Side-chain replacements in a minibinder against a Pseudomonas Orf172 domain protein

A helical protein surface that mixes hydrocarbon and aromatic side chains with charged and amide groups poses a problem of balance: a binder has to displace water from it while compensating any polar groups it covers. The site examined here was such a surface, on the bacteriophage T5 Orf172 DNA-binding domain-containing protein from Pseudomonas. All structures and binding effects described were computed, and none was measured.

Target sequence: MPSWRRIGTLYVLSTGLYTADQVEIVKIGITTGPVDKRITQLYTTGVPFRFTVVSQLETTNYSKLEQALHCLLDRYRINKSREFFTAHCLKFLPDLIAIHRQIEEM

Starting 90-residue minibinder: MKKYEDLTKEEREEEERRAMNAALIMALILLRLAGEDENVLDNEKLTRKIFKKGLKASKKIFPLVPDKIHRKIFKIALKEMKKEYRKELQ

Backbone model:
């Protein structure tokens, strides 16, 4: 990717939804606009709670990081067609930040 | 878009260093995940699954690095991180 690529944000959102086993469900995604605008877009008729930010990371490498994240954290993914995970994945957030540092472009 | 052959020697070495560091982190993540349910250190089938998953992730992050080099890197990283994971279990 060229070094001029747009800064995007990798975000982790709390959904307020829980599995039958009482584990919170989080959304992990990317956006090129403000995260709160993305949260507003996600707050549709089918969504019972407005999502809140757990963590976010601004990076030009958001697509690569998201792809690696989905590959690594597949075990916690609730549905292959959706970007929702059980909150167990949050314990690896510092490691994901460390991976990002290895792929960051100047 | 650059190709690996278009990189200088210094650029290739840096790309490979970053790939190795990322592979170490990913290998340890994958060992910890697998170890939640099973004894990963003595399970060759599970080790092969971890290698395939980590290799796939590594190639997505560092697409310029050739497959052969990624395989060498992740093999080393997994070997080293098994040592680290074993220490964590102490």
């Amino acid at each position: 990717m060229p070094s001029w690529r747009r800064i995007g944000t990798l975000y982790v959102l709390s959904t307020g939804l829980y599995t039958a086993d009482q584990v919170e469900i989080v959304k992990i995604g990317i956006t090129t606009g403000p995260v709160d605008k993305r949260i507003t877009q996600l707050y549709t008729t089918g969504v019972p709670f407005r999502f809140t930010v757990v963590s976010q990371l601004e990076t030009t490498n958001y697509s690569k990081l998201e792809q690696a994240l989905h590959c690594l954290l597949d075990r916690y993914r609730i549905n292959k067609s959706r970007e929702f995970f059980t909150a167990h994945c949050l314990k690896f957030l510092p490691d994901l930040i460390a991976i990002h540092r290895q792929i960051e472009e100047m | 878009m650059k190709k690996y052959e278009d990189l200088t020697k210094e650029e290739r070495e840096e790309e490979e260093r970053r790939a190795m560091n990322a592979a170490l982190i990913m290998a340890l993540i994958l060992l910890r995940l697998a170890g939640e349910d099973e004894n990963v250190l003595d399970n060759e089938k599970l080790t092969r699954k971890i290698f395939k998953k980590g290799l796939k992730a590594s190639k997505k992050i560092f697409p310029l690095v050739p497959d052969k080099i990624h395989r060498k890197i992740f093999k080393i990283a997994l070997k080293e991180m098994k040592k680290e994971y074993r220490k964590e279990l102490q």

Each design made one replacement in the parent sequence, meaning the best binder up to that point.

The binder was first changed by E to L at position 15, in helix 1, and a large enhancement of predicted binding followed. The glutamate had made no steady contact, whereas leucine packed against target M106. Pairing two nonpolar side chains probably shielded both from water. L15 was carried forward.

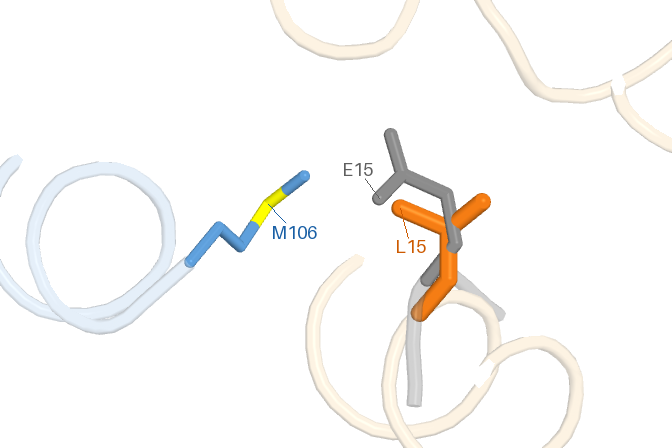
E to L at position 15 is shown beside target M106, with the old side chain gray, the new one orange and the target blue. Throughout, dashed lines are the polar contacts of just the one model drawn; the text follows the consensus of the predictions, so the two can differ.

Once M to E at position 26 was introduced, the design became a weaker binder in the prediction. Both side chains reached from helix 1 to target L72, but binder A22 lost its contact with target Q102. Holding a carboxylate against leucine likely cost hydration without supplying a partner charge. M26 was retained.

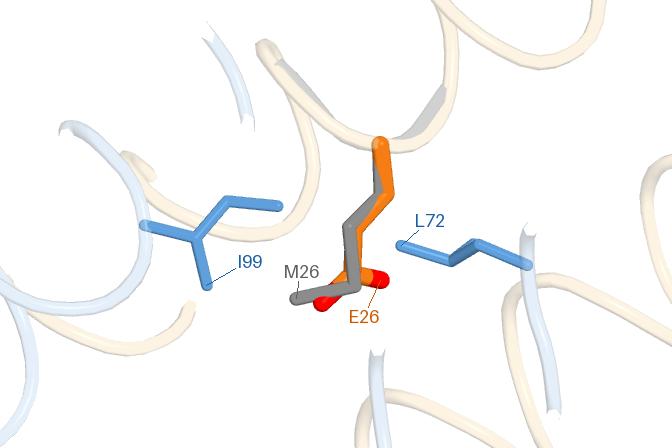
M to E at position 26 is shown with target L72 and I99.

For K to I at position 60, in helix 2, the computed outcome relative to the parent sequence was a large gain. Lysine had hydrogen-bonded to target Q67 and lain against Q67 and C71; isoleucine rested on target K64 and Q67. A compact hydrocarbon may have suited the carbon stems of these polar residues better than a flexible cation close to K64. I60 joined the parent sequence.

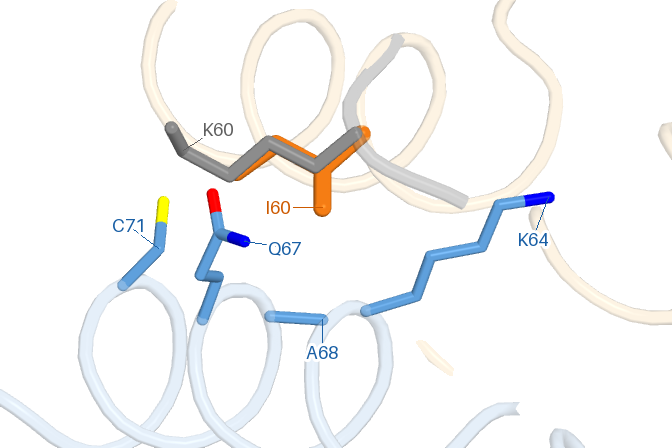
K to I at position 60 is shown with target K64, Q67, A68 and C71.

The variant with Y in place of I at position 25 showed reduced predicted binding. Either residue, on helix 1, met target D95, A98 and I99, and the variant even gained a salt bridge from binder R32 to target D95. The contacts thus left the loss unexplained, although the larger, more polar ring may have fitted poorly. I25 was kept.

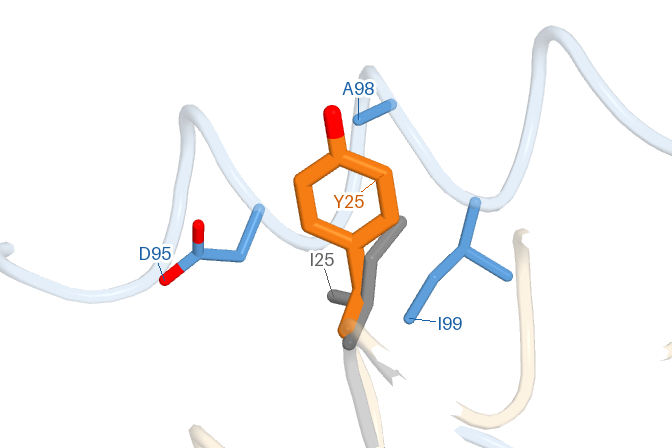
I to Y at position 25 is shown with target D95, A98 and I99.

Helix 1 was next changed by L to I at position 33, which enhanced modelled binding. Leucine had touched target L73, R75, Y76 and F92, and isoleucine kept all but L73. Because the two are isomers, the benefit presumably lay in shape. I33 was carried forward.

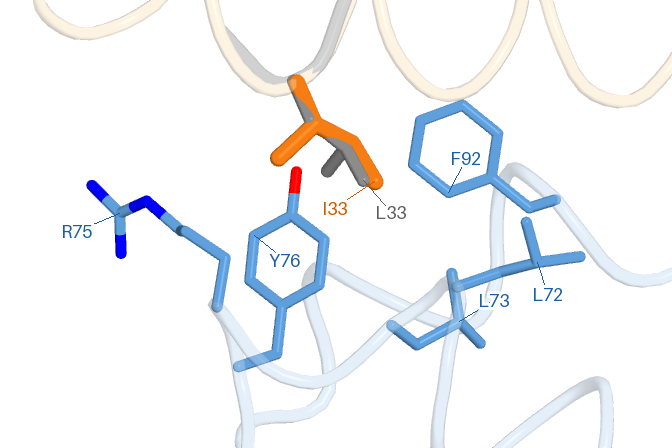
L to I at position 33 is shown with target L72, L73, R75, Y76 and F92.

With I to Y at position 33, the design became a far weaker predicted binder. Tyrosine kept the same partners, packed against target L72 and hydrogen-bonded to its backbone, while its own backbone bonded to target R75. Elsewhere, binder I61 lost contact with target L65. The ring may have been too bulky for a place that accommodated leucine and isoleucine, disturbing the wider fit despite its added contacts. I33 stayed.

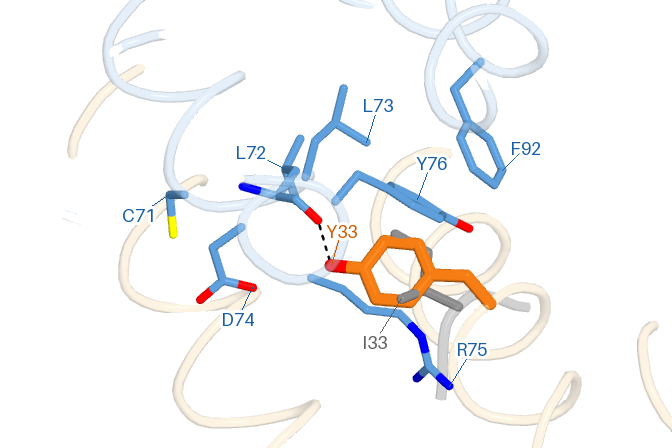
I to Y at position 33 is shown with target C71 through Y76 and F92.

The predicted outcome for E to K at position 36, against the parent sequence, was neither gain nor loss. This helix 1 glutamate had formed salt bridges with target R75 and K91 and a hydrogen bond with Y76. Lysine only grazed R75, which gained a hydrogen bond to the backbone of binder I33. Competition from water may have left the salt bridges little net value. E36 was retained.

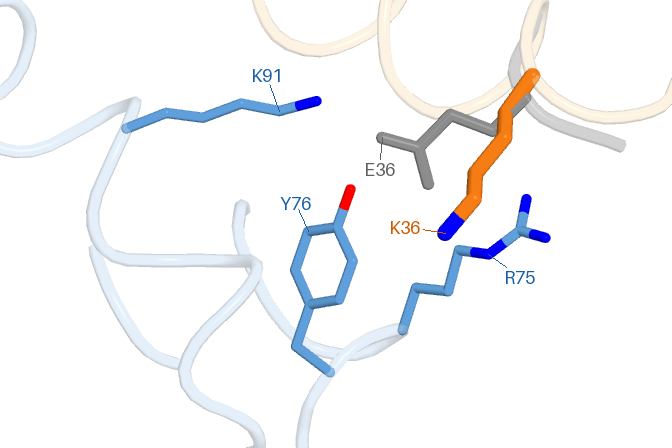
E to K at position 36 is shown with target R75, Y76 and K91.

The variant carrying P to S at position 66 showed essentially unchanged computed binding and was set aside. Neither loop residue engaged the target steadily, and a lost contact between binder I61 and target I99 had no evident cost.

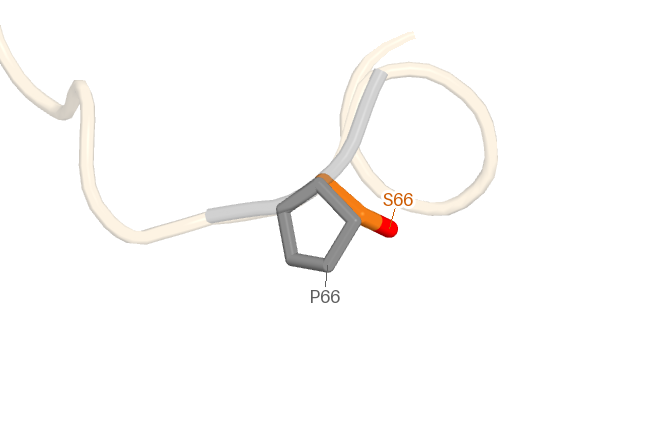
P to S at position 66 is shown, with no target residue near enough to draw.

The same loop was changed by L to A at position 64, with no net effect on predicted binding. Neither side chain made lasting contact with the target, so trimming the leucine apparently removed nothing from the interface. L64 remained.

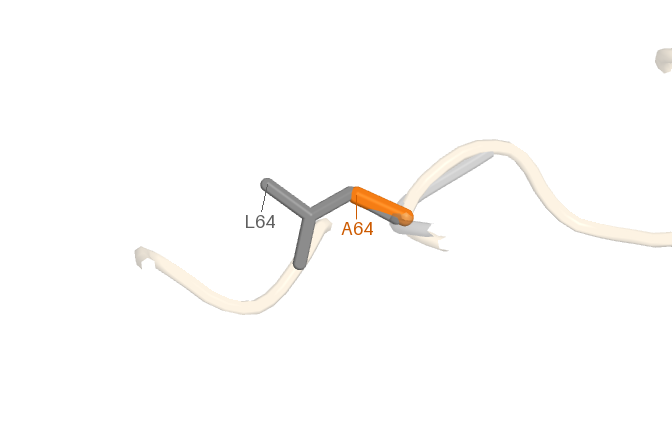
L to A at position 64 is shown, with no target residue within drawing range.

Once E to Q at position 36 was introduced, the design was predicted to bind neither more tightly nor more weakly. The neutral amide kept the hydrogen bond to target Y76 but gave up the salt bridges to R75 and K91, again suggesting that negative charge was dispensable here. The parent sequence stood.

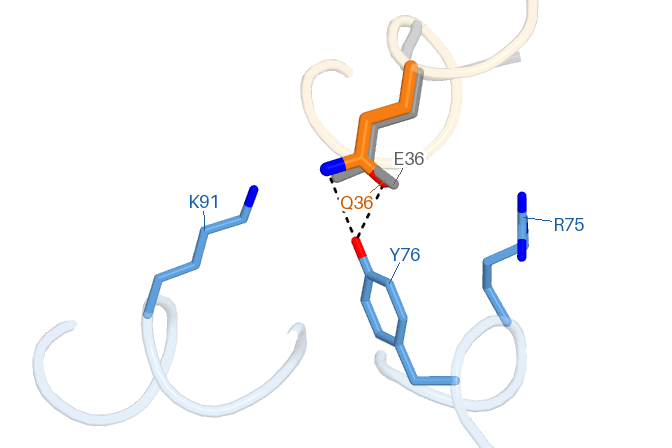
E to Q at position 36 is shown with target R75, Y76 and K91.

For N to K at position 21, in helix 1, the modelled comparison with the parent sequence was a draw. Lysine still lay against target Q102 but lacked the hydrogen bond made by asparagine, which therefore seemed to contribute little. N21 was kept.

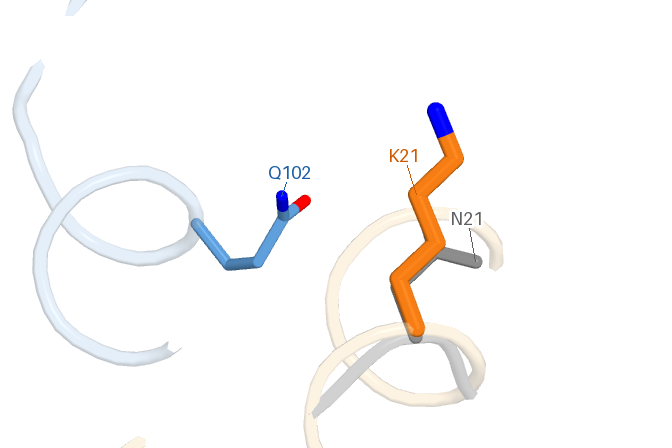
N to K at position 21 is shown with target Q102.

The variant with I to V at position 60 showed about the same predicted binding. Valine held on to target K64 and Q67 but no longer reached A68, so a smaller branched hydrocarbon appeared sufficient. I60 stayed.

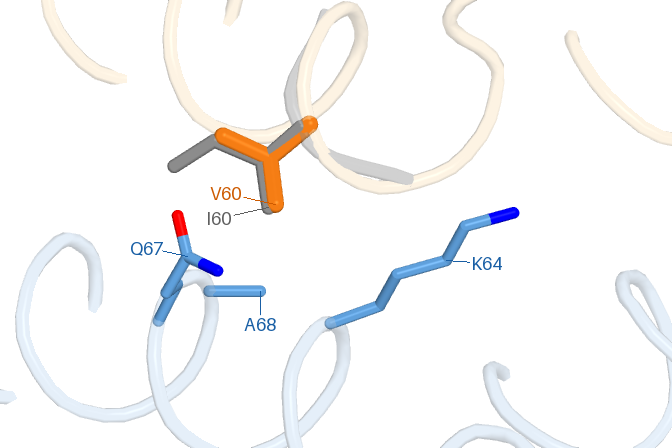
I to V at position 60 is shown with target K64, Q67 and A68.

The binder was changed by D to I at position 37, in helix 1, and no net effect on computed binding followed. A salt bridge to target R75 gave way to packing against the same arginine, perhaps an even exchange. D37 was retained.

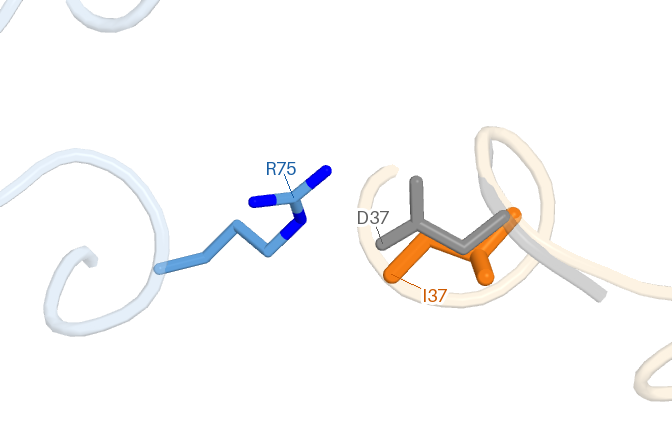
D to I at position 37 is shown with target R75.

With D to E at position 37, the design became neither a tighter nor a weaker predicted binder. The longer acid kept the salt bridge to target R75 and also packed against it, but binder E36 lost its own bridge to that residue. The two acids may have competed for one arginine. D37 again stayed.

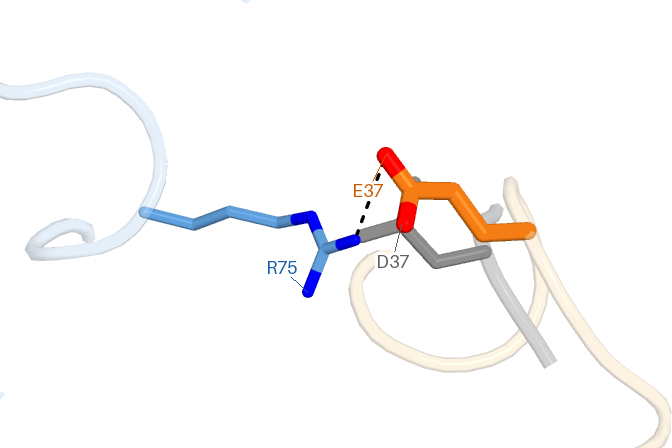
D to E at position 37 is shown with target R75.

The computed outcome for F to I at position 62 was level with the parent sequence. This loop residue switched from target Q102 to the nonpolar I103 and M106, apparently trading one packing arrangement for a comparable one. F62 was kept.

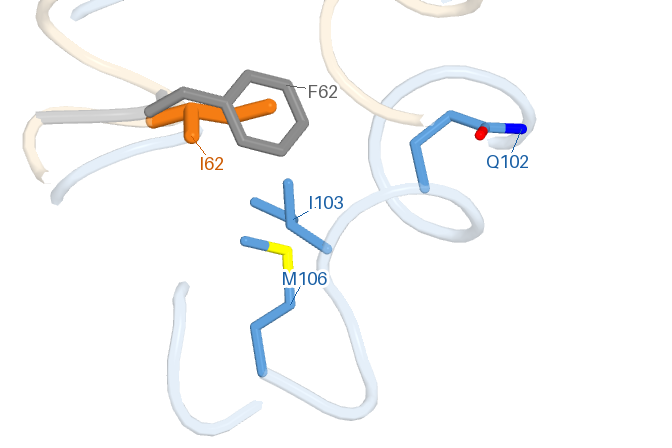
F to I at position 62 is shown with target Q102, I103 and M106.

The variant bearing N to F at position 21 showed unchanged modelled binding and was not adopted. Like lysine, phenylalanine leaned on target Q102 without a hydrogen bond, suggesting tolerance of bulk as well as charge.

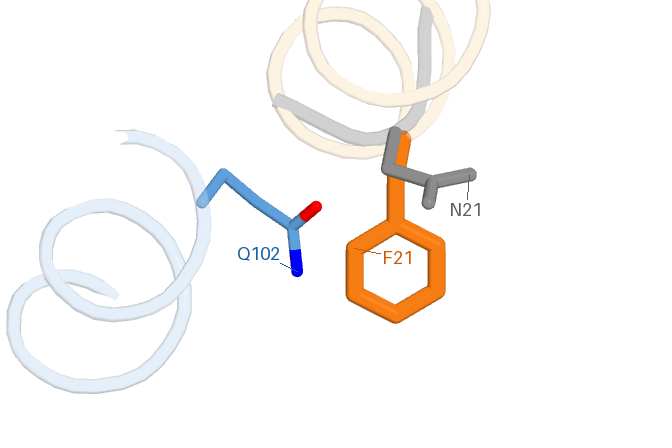
N to F at position 21 is shown with target Q102.

The loop was changed by F to T at position 62, without net effect on predicted binding. Threonine left target Q102 and only brushed I103 and M106, while binder A57 and I61 lost contact with target C71 and K64, respectively. The contacts did not explain why this cost so little. F62 remained.

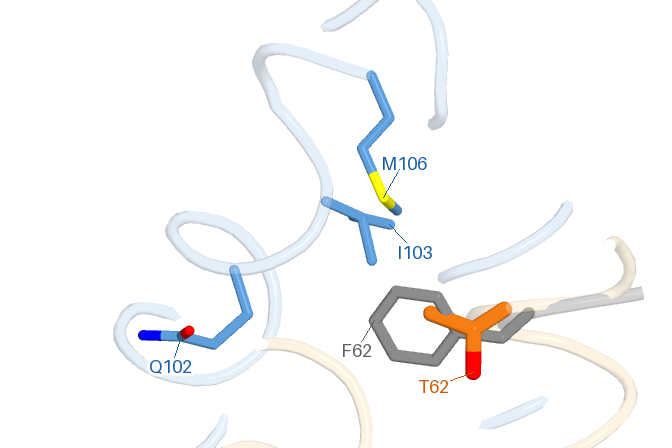
F to T at position 62 is shown with target Q102, I103 and M106.

Once N to T at position 21 was introduced, expected binding was neither tighter nor weaker. Threonine also preserved packing against target Q102 while forgoing the hydrogen bond, consistent with a permissive position. N21 was retained.

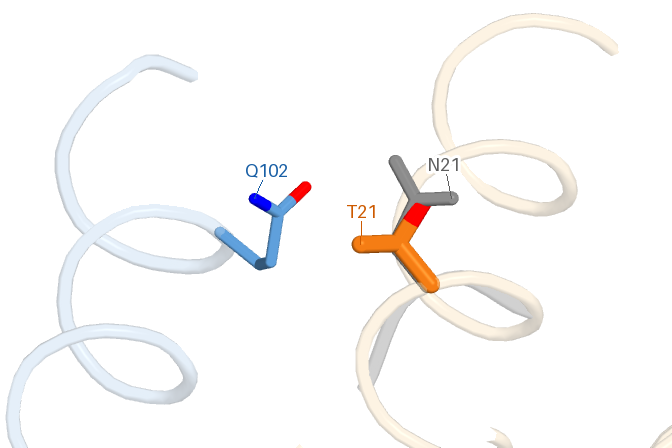
N to T at position 21 is shown with target Q102.

For F to N at position 62, the predicted result against the parent sequence was a tie. Packing against target Q102 gave way to a hydrogen bond with the backbone of target E104. Binder L15 gained contact with target E104, and binder I25 and I29 with target L96, while binder I25, A57 and I61 parted from target D95, C71 and K64, respectively. These shifts may have cancelled, and the replacement was not adopted.

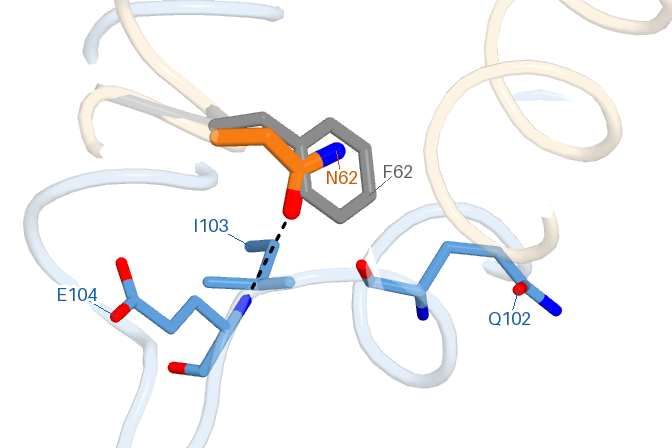
F to N at position 62 is shown with target Q102, I103 and E104.

The best design overall combined E to L at position 15, L to I at position 33 and K to I at position 60. It was predicted to bind far better than the start, and its interface was modelled with confidence.

Final sequence: MKKYEDLTKEEREELERRAMNAALIMALILLRIAGEDENVLDNEKLTRKIFKKGLKASKIIFPLVPDKIHRKIFKIALKEMKKEYRKELQ

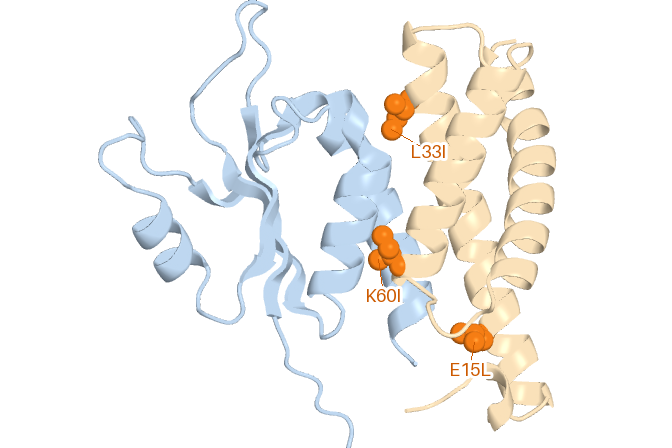
The whole final complex is shown with the target pale blue, the binder pale orange and side chains that differ from the start as orange spheres.

Taken together, the predictions favored medium-sized nonpolar side chains at the binder positions that mattered most. These were isoleucine or valine at 60 against target K64 and Q67, isoleucine at 33 against target R75, Y76 and F92, isoleucine at 25 against target D95, A98 and I99, and methionine at 26 against target L72 and I99. Leucine was strongly preferred to glutamate at 15, although its contact with target M106 was not steady in the final model, leaving the reason uncertain. Binder I29, L30, A57 and I61 added nonpolar packing but were never varied.

Binder positions 21, 36, 37 and 62 accepted varied chemistry, and their hydrogen bonds and salt bridges brought no clear predicted advantage. The predictions disfavored glutamate at 15 or 26, lysine at 60 and tyrosine at 25 or 33, even where the tyrosine came with additional contacts.